The target is a phage protein from Enterobacterales.

Target sequence: MLTTIQQTHILTLRGLQCSTAHITEDDNTLLYRISHCQDSFSDGEWIHFTGTGYLIRLNAWTHPVLRLKRLGLSKTSRRLATTLMKRHGLTYLHIDALGDVLPGFATFDW

Starting minibinder: MAERILRRLSSANGDPRTALILKAAGAVAETHGPGSPDFWIEFQKVVRKLYREFKEERRRERRR

In silico complex, binder last:
Amino acid sequence: MLTTIQQTHILTLRGLQCSTAHITEDDNTLLYRISHCQDSFSDGEWIHFTGTGYLIRLNAWTHPVLRLKRLGLSKTSRRLATTLMKRHGLTYLHIDALGDVLPGFATFDW
Amino acid sequence: MAERILRRLSSANGDPRTALILKAAGAVAETHGPGSPDFWIEFQKVVRKLYREFKEERRRERRR
Repeated sequence: MLTTIQQTHILTLRGLQCSTAHITEDDNTLLYRISHCQDSFSDGEWIHFTGTGYLIRLNAWTHPVLRLKRLGLSKTSRRLATTLMKRHGLTYLHIDALGDVLPGFATFDW
Repeated sequence: MAERILRRLSSANGDPRTALILKAAGAVAETHGPGSPDFWIEFQKVVRKLYREFKEERRRERRR
């Protein structure tokens, strides 16, 4: 009983960091622009510039990858997000120049 | 000064990310304005390169 109540009231966050080599240059331009949008209730409230990359709060929406599609993120980068969410149950995806290159995922030379 | 930076980059217990960021920013700033769109792209390229080199150096050290 206490364990169930404790889990209900405690928000745990699960994240994974990977390299910006996994996104296209166009994806990088898109995420940079979105993350610097200062408007209230904009997508800058869930896609954050971190100085060396981007932190995407996947739990901000019921269907976060559909929203990424509407924003114009490439199919390859959306597959990265979907696959990692399914494998690891992520609430955040951190795409960062200091992140590791993940085996089994495409990389782009930019 | 340079020895201290190199020691931090090669240390297993140090924080090499700050040194990598500073080295990358310094190198890119020599050829790009820090507010330009090209700065961010070049900065990421340099950071990824330096981080790859750091990991390879750590791997060589562990082989001993």

All structures and changes in binding described here come from computer predictions, and none has been measured experimentally.

## Trial 1: R17D

R17D leaves the ranking about where it was. It reverses a charge on the binder's second helix, but the model cannot place the binder reliably with either residue, so there are no contacts to compare. The starting design remains the template, meaning the best design so far, on which each trial is built.

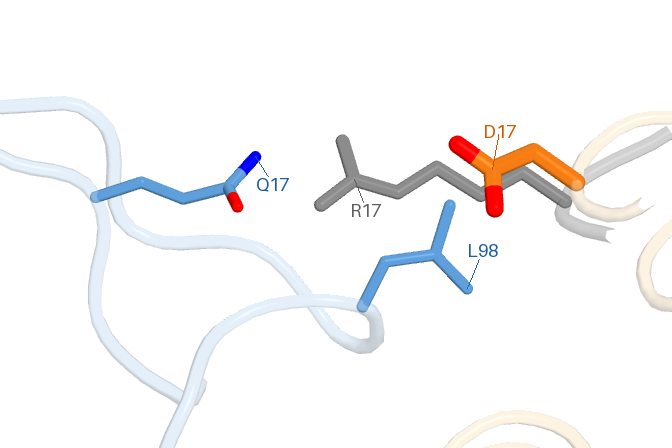
R17D near target Gln17 and Leu98, with the old side chain in gray, the new one in orange and target residues in blue. These views use one predicted model apiece and draw its polar contacts as dashes; only those that persist from model to model count as bonds in the text.

## Trial 2: R17Q, K45R, R48F

With R17Q, K45R and R48F together, the design ranks worse. The binder loses positive charges on helices 2 and 3 and gains an aromatic ring. Its placement is still uncertain, so contacts offer no explanation, and the mutations are dropped.

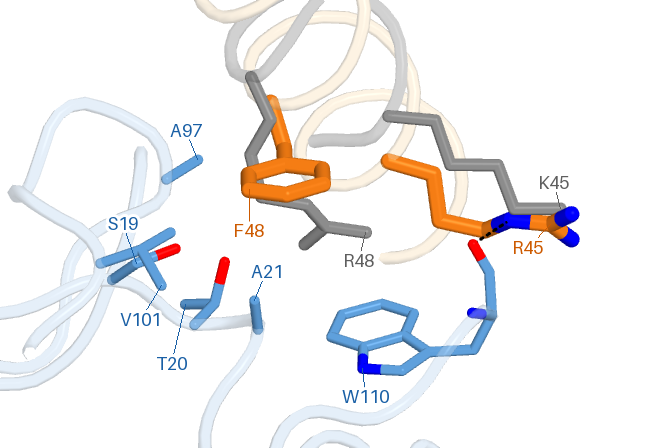
R48F and K45R, with target residues including Thr20, Ala21, Ala97 and Trp110.

## Trial 3: R48N

R48N alone is inferior by the score. A long, positive side chain on helix 3 becomes short and neutral. Length or charge may matter here, though neither design docks convincingly enough to show why. The binder keeps Arg48.

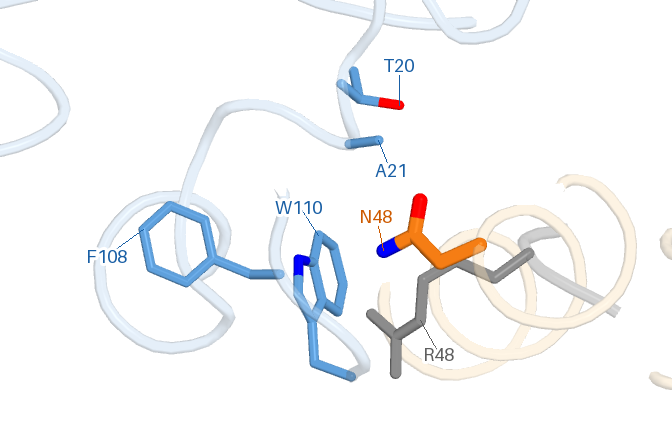
R48N near target Thr20, Ala21, Phe108 and Trp110, with the old binder superimposed on the new pose.

## Trial 4: W40Y, I41L

W40Y plus I41L makes no appreciable difference to the ranking. Both are conservative swaps on helix 3, one aromatic and one aliphatic. The binding mode stays unresolved and the template is unchanged.

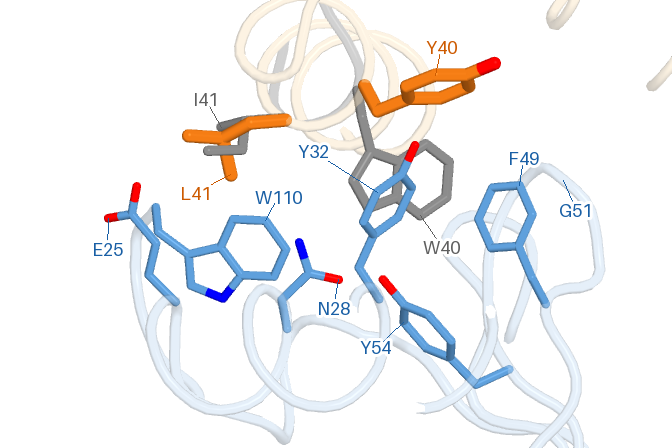
W40Y and I41L, with target residues including Asn28, Tyr32, Phe49 and Gly51.

## Trial 5: Q44G, V47A, R48V

The combination of Q44G, V47A and R48V is predicted to bind more weakly. All three shrink side chains on one face of helix 3, and glycine tends to destabilize helices. Either effect could contribute, but there is no dependable complex to check against. None is kept.

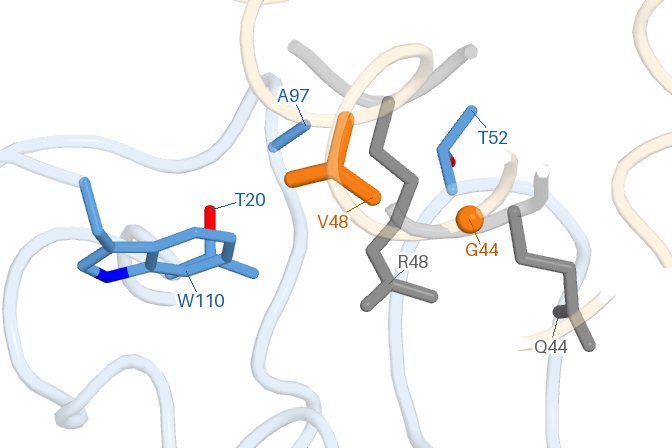
R48V and Q44G near target Thr20, Thr52, Ala97 and Trp110, with the old binder overlaid on the new pose.

## Trial 6: W40L, K45V

W40L with K45V ranks worse than the template. Helix 3 gives up a large ring and a positive charge for smaller aliphatic groups. The model again settles on no clear placement, leaving the cause open, and the pair is discarded.

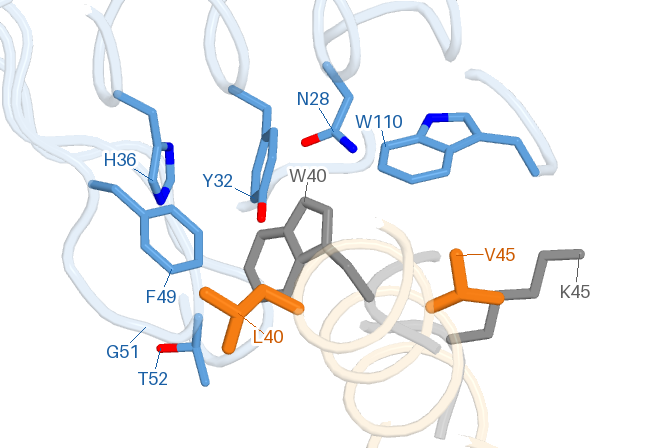
W40L and K45V, with target residues including Tyr32, Phe49, Gly51 and Trp110.

## Trial 7: P37E

With P37E, the modelled interface improves dramatically. The binder now docks in a well-defined way, with Glu37, at the start of helix 3, lying against target Tyr32 and Arg33 and forming a salt bridge to the arginine.

Proline offers neither the charge nor the reach for that pairing, so the new bridge plausibly anchors this end of the helix. Freeing the backbone from proline's ring may also help. This design becomes the template.

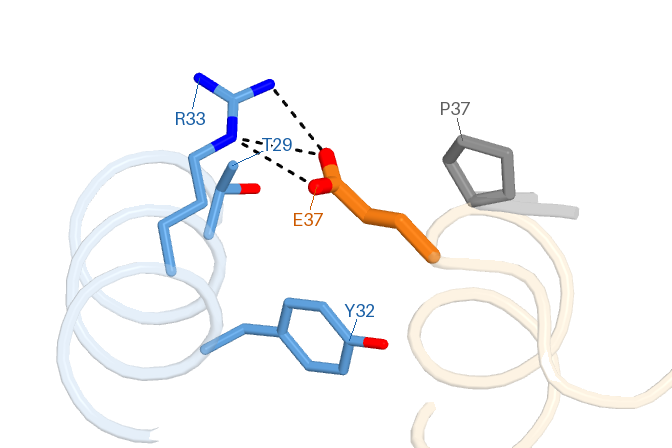
P37E beside target Thr29, Tyr32 and Arg33.

## Trial 8: I5T, I41L

Adding I5T and I41L gives a design that is predicted to bind more tightly. Binder position 5, on helix 1, has no persistent contact with the target before or after. On helix 3, Ile41 rests on target Tyr32, whereas Leu41 reaches both Tyr32 and Thr29.

Leucine branches farther from the backbone and may fit this surface better, although its effect cannot be separated from that of I5T. It gave no gain alongside W40Y in trial 4, when the binder had no settled position. Both mutations enter the template.

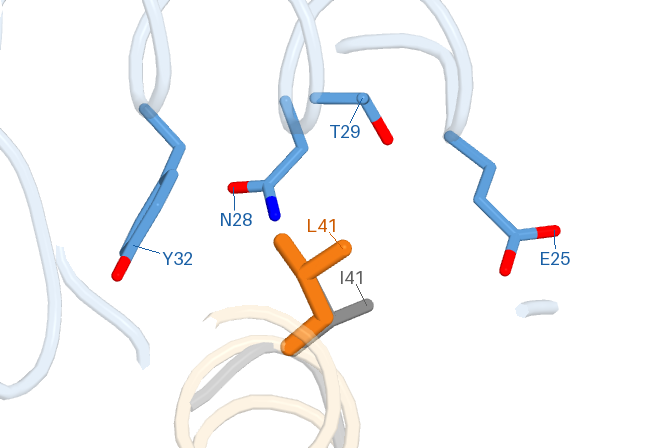
I41L with target Glu25, Asn28, Thr29 and Tyr32.

## Trial 9: K55G

K55G makes the modelled interface deteriorate. Binder Lys55, far along helix 3, only grazes target Gly99 and Asp100, and glycine loses even that. The cost may come from removing a positive charge near the aspartate, from loosening the helix, or both. Lys55 stays.

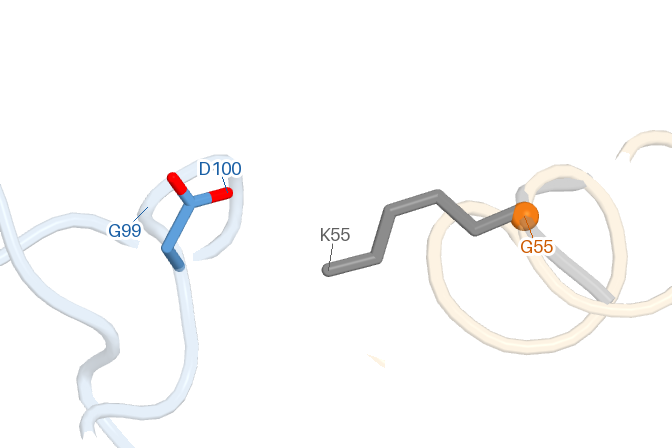
K55G near target Gly99 and Asp100.

## Trial 10: F43Y, R48F

F43Y and R48F together rank far worse. Binder Phe43 sits against target Gly51 and Thr52, but Tyr43 holds no lasting contact. Binder Arg48 lies against target Thr20, Ala21, Ala97 and Trp110, and hydrogen bonds to Thr20 and to the backbones of Thr20 and Trp110. Phe48 finds additional packing on target Thr52, Gly53 and Tyr54, but cannot donate those bonds.

The binder shifts. Its Glu37 leaves target Tyr32 and Arg33, its Arg17 leaves Leu98, and its Glu42 ends up near the like-charged Glu25. New packing elsewhere apparently cannot offset these changes, and neither mutation is kept.

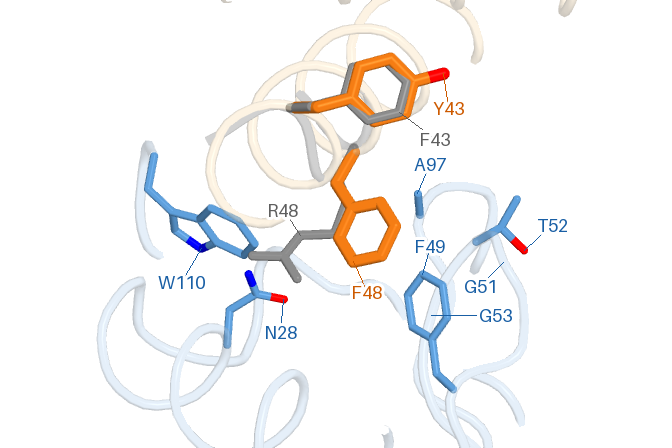
R48F and F43Y near target Gly51, Thr52, Ala97 and Trp110, with the old binder superimposed on the new pose.

## Trial 11: R17N, E37Q, Q44K

The set R17N, E37Q and Q44K is much inferior by the score, and the model can no longer place the binder with confidence. In the template, Arg17 leans on target Leu98, Glu37 pairs with target Arg33, and Gln44 hydrogen bonds to target Asn28 and Tyr54 while packing against Thr52 and Tyr54.

Neutral Gln37 cannot form a salt bridge, and Lys44 cannot accept hydrogen bonds as glutamine can. Any of the three changes could contribute, and the template stands.

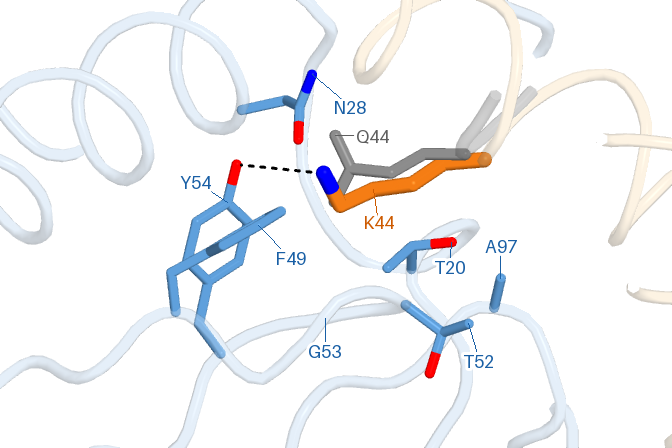
Q44K with target residues including Asn28, Thr52 and Tyr54.

## Trial 12: K45M

K45M is predicted to weaken binding. Binder Lys45 lies along target Trp110 and forms a salt bridge with target Glu25. Methionine preserves the tryptophan contact but loses the bridge, and binder Gln44 also stops packing on target Tyr54. Since the similarly long methionine falls short, the charged tip of lysine seems to matter. Lys45 is retained.

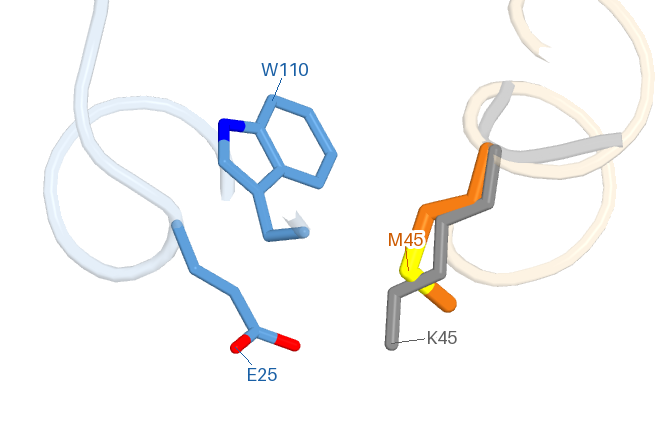
K45M with target Glu25 and Trp110.

## Trial 13: E37D, Q44T, K55Q

The modelled interface deteriorates with E37D, Q44T and K55Q. Binder Asp37 touches and hydrogen bonds to target Tyr32 but no longer engages Arg33. Binder Thr44 merely brushes its surroundings, without glutamine's bonds to target Asn28 and Tyr54. Gln55 makes no consistent contact, and binder Leu41 slips off target Thr29.

The shorter side chains at 37 and 44 probably lack the necessary reach, though the blame cannot be divided. All three mutations are dropped.

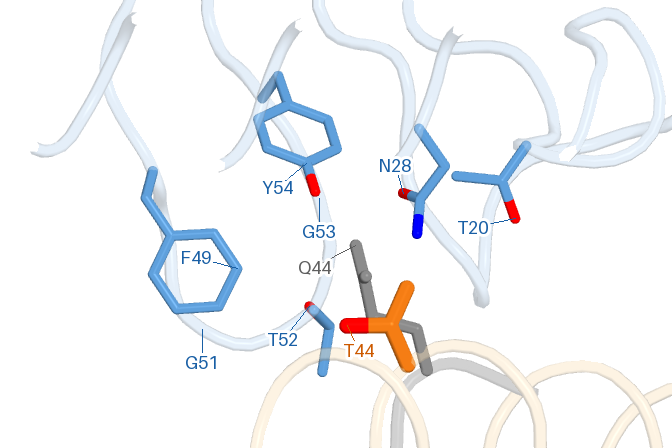
Q44T with target residues including Asn28, Phe49, Thr52 and Tyr54.

## Trial 14: I21V, E37L, R48I

Combining I21V, E37L and R48I gives a design predicted to bind far more weakly. Val21, on helix 2, still meets target Leu98. Leu37 rests on target Thr29 and Tyr32 with no salt bridge, while Ile48 keeps only target Ala21 and loses all of arginine's hydrogen bonds.

Nearby contacts rearrange: binder Leu41 leaves target Thr29 and Tyr32, Trp40 trades target Gly51 for Thr52 and a hydrogen bond to Asn28, and the Gly35 backbone bonds to target Tyr32. Hydrophobic groups look like poor replacements for the charged ones at 37 and 48. The template is unchanged.

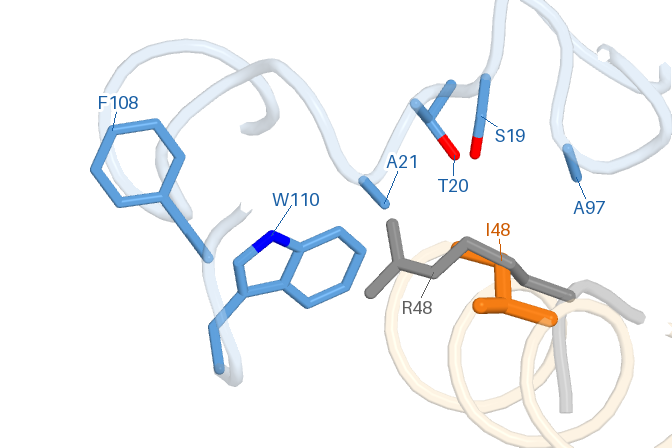
R48I with target residues including Thr20, Ala21, Ala97 and Trp110.

## Trial 15: Q44N, Y51M

Q44N with Y51M ranks much worse. Binder Met51 touches target Leu98, as the tyrosine does. Asn44 keeps the amide but is one carbon shorter, and it retains only the contact with target Thr52, losing the bonds to Asn28 and Tyr54.

Binder Lys45 also loses its bridge to target Glu25, and Arg48 gives up a bond to target Thr20 while gaining one to the Phe108 backbone. The contacts suggest that shortening residue 44 disturbs the polar network, but Y51M may share responsibility. Neither is carried forward.

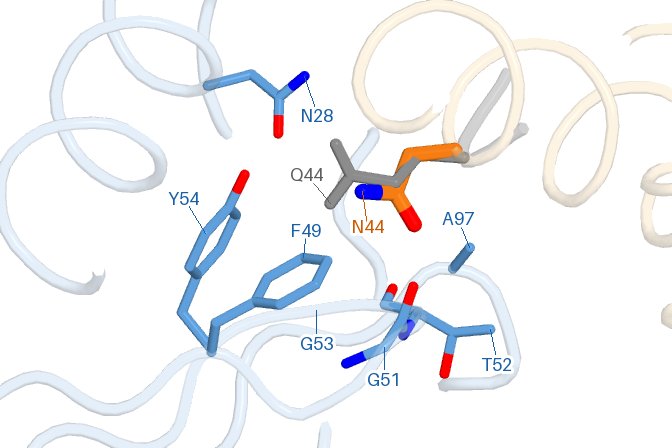
Q44N with target residues including Asn28, Thr52 and Tyr54.

## Trial 16: G33E, R48K, R52L

G33E, R48K and R52L yield a design that is superior by the score. Binder position 33, in the loop before helix 3, has no regular target contact as either residue. Leu52 lightly touches target Val101, where arginine had no stable partner. Lys48 keeps the packing on target Ala21, Ala97 and Trp110 and the hydrogen bond to the Trp110 backbone, but gives up Thr20.

The contacts do not readily explain the gain, and no single mutation can be credited. They do suggest that the Thr20 bonds are dispensable when a long, positive side chain still reaches Trp110. All three join the template.

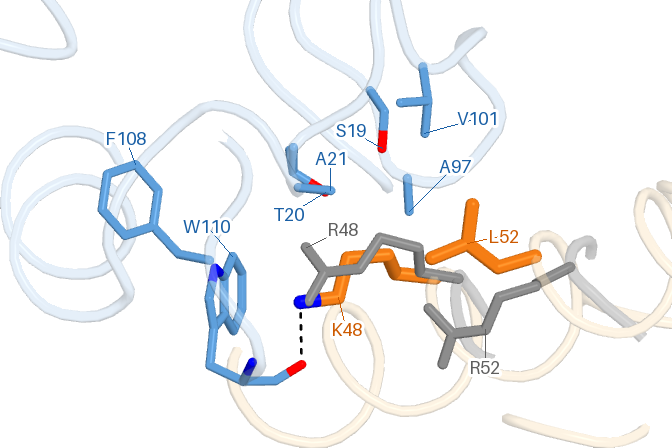
R48K and R52L, with target residues including Ala21, Ala97, Val101 and Trp110.

## Trial 17: E37D, K45V

E37D paired with K45V is inferior by the score. Binder Asp37 again bonds to target Tyr32 and misses Arg33, while Val45 touches target Trp110 but cannot pair with Glu25. Binder Leu41 loses target Thr29, and Phe43 picks up target Gly51. The lost salt bridges are the likeliest cause, in line with trials 12 and 13, and the pair is discarded.

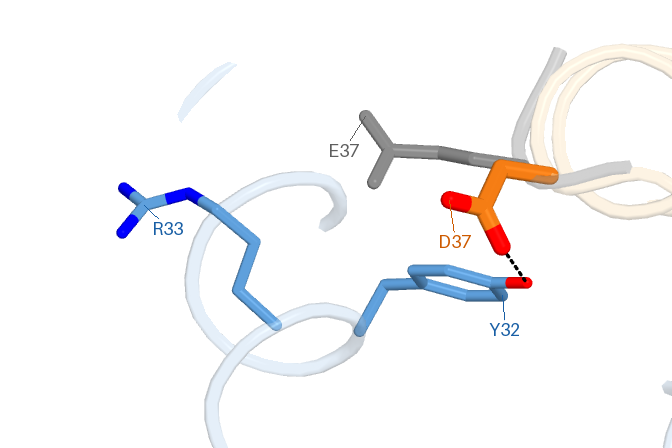
E37D beside target Tyr32 and Arg33.

## Trial 18: F43E

With F43E, predicted binding weakens. Binder Phe43 covers target Thr52, whereas glutamate makes no sustained contact. Binder Ile21 now touches Thr52, and Trp40 loses target Gly51. This small, uncharged loop offers a carboxylate no charged partner and probably suits a nonpolar ring better, which would also fit the lost contact of Tyr43 in trial 10. Phe43 stays.

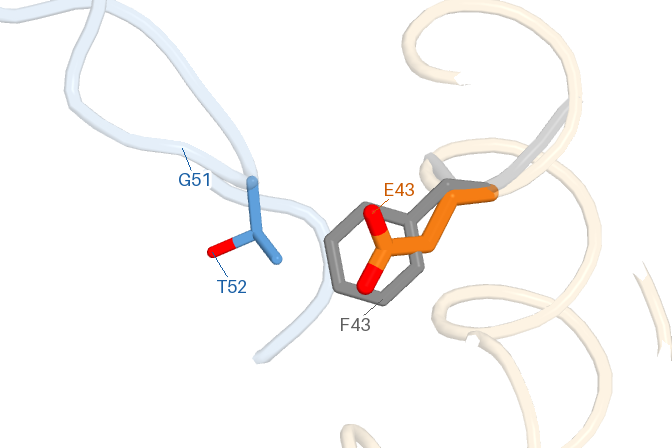
F43E near target Gly51 and Thr52.

## Trial 19: R17L, L41T

R17L and L41T make the modelled interface deteriorate sharply, and the docking becomes uncertain. In the template, Arg17 contacts target Leu98 and Leu41 covers target Thr29 and Tyr32. Threonine is smaller and more polar, so it may cover that patch poorly, but the change at 17 could matter as well. Both mutations are rejected.

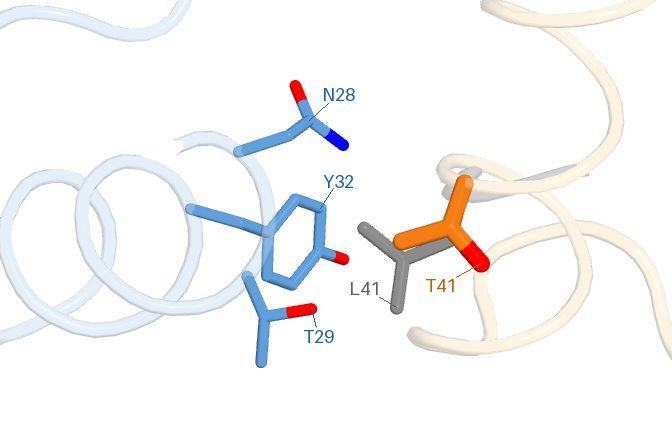
L41T with target Asn28, Thr29 and Tyr32.

## What the target wants

The best design overall comes from trial 16 and carries I5T, G33E, P37E, I41L, R48K and R52L. It ranks far better than the start and has a confidently predicted interface.

Final sequence: MAERTLRRLSSANGDPRTALILKAAGAVAETHEPGSEDFWLEFQKVVKKLYLEFKEERRRERRR

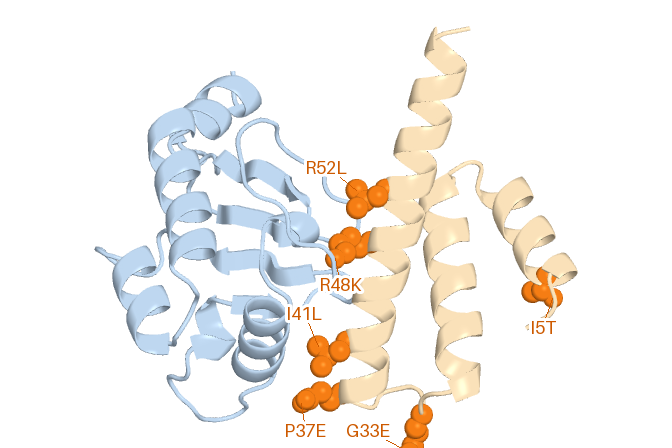
The final complex, with the target in pale blue, the binder in pale orange and side chains that differ from the start as orange spheres.

The predictions favor an interface carried by helix 3, with charged side chains that reach their partners. Binder Glu37 pairs with target Arg33, the contact that accompanies the decisive single mutation. Binder Lys45 pairs with target Glu25, and Lys55 forms a salt bridge with target Asp100 in the final model. Binder position 48 suits lysine or arginine, lying against target Ala21, Ala97 and Trp110 and bonding to the Trp110 backbone. In the middle, binder Gln44 has the length to hydrogen bond with target Asn28 and Tyr54, although it is only ever changed in combination.

Around these polar contacts, the predictions favor close packing. Binder Leu41 covers target Thr29 and Tyr32, Trp40 meets target Tyr32, Phe49 and Gly51, and Phe43 rests on target Thr52. Binder Val47, which is not tested alone, spans target Thr52, Ala97 and Leu98, while Arg17, Ile21 and Tyr51 also gather around that leucine.

The models argue against shortening the side chains at binder positions 37 and 44, removing the charge at 37, 45 or 48, or placing glutamate at 43 or glycine at 55. Even conservative swaps such as Glu to Asp or Gln to Asn lose modelled contacts here, so reach appears to matter along with chemistry.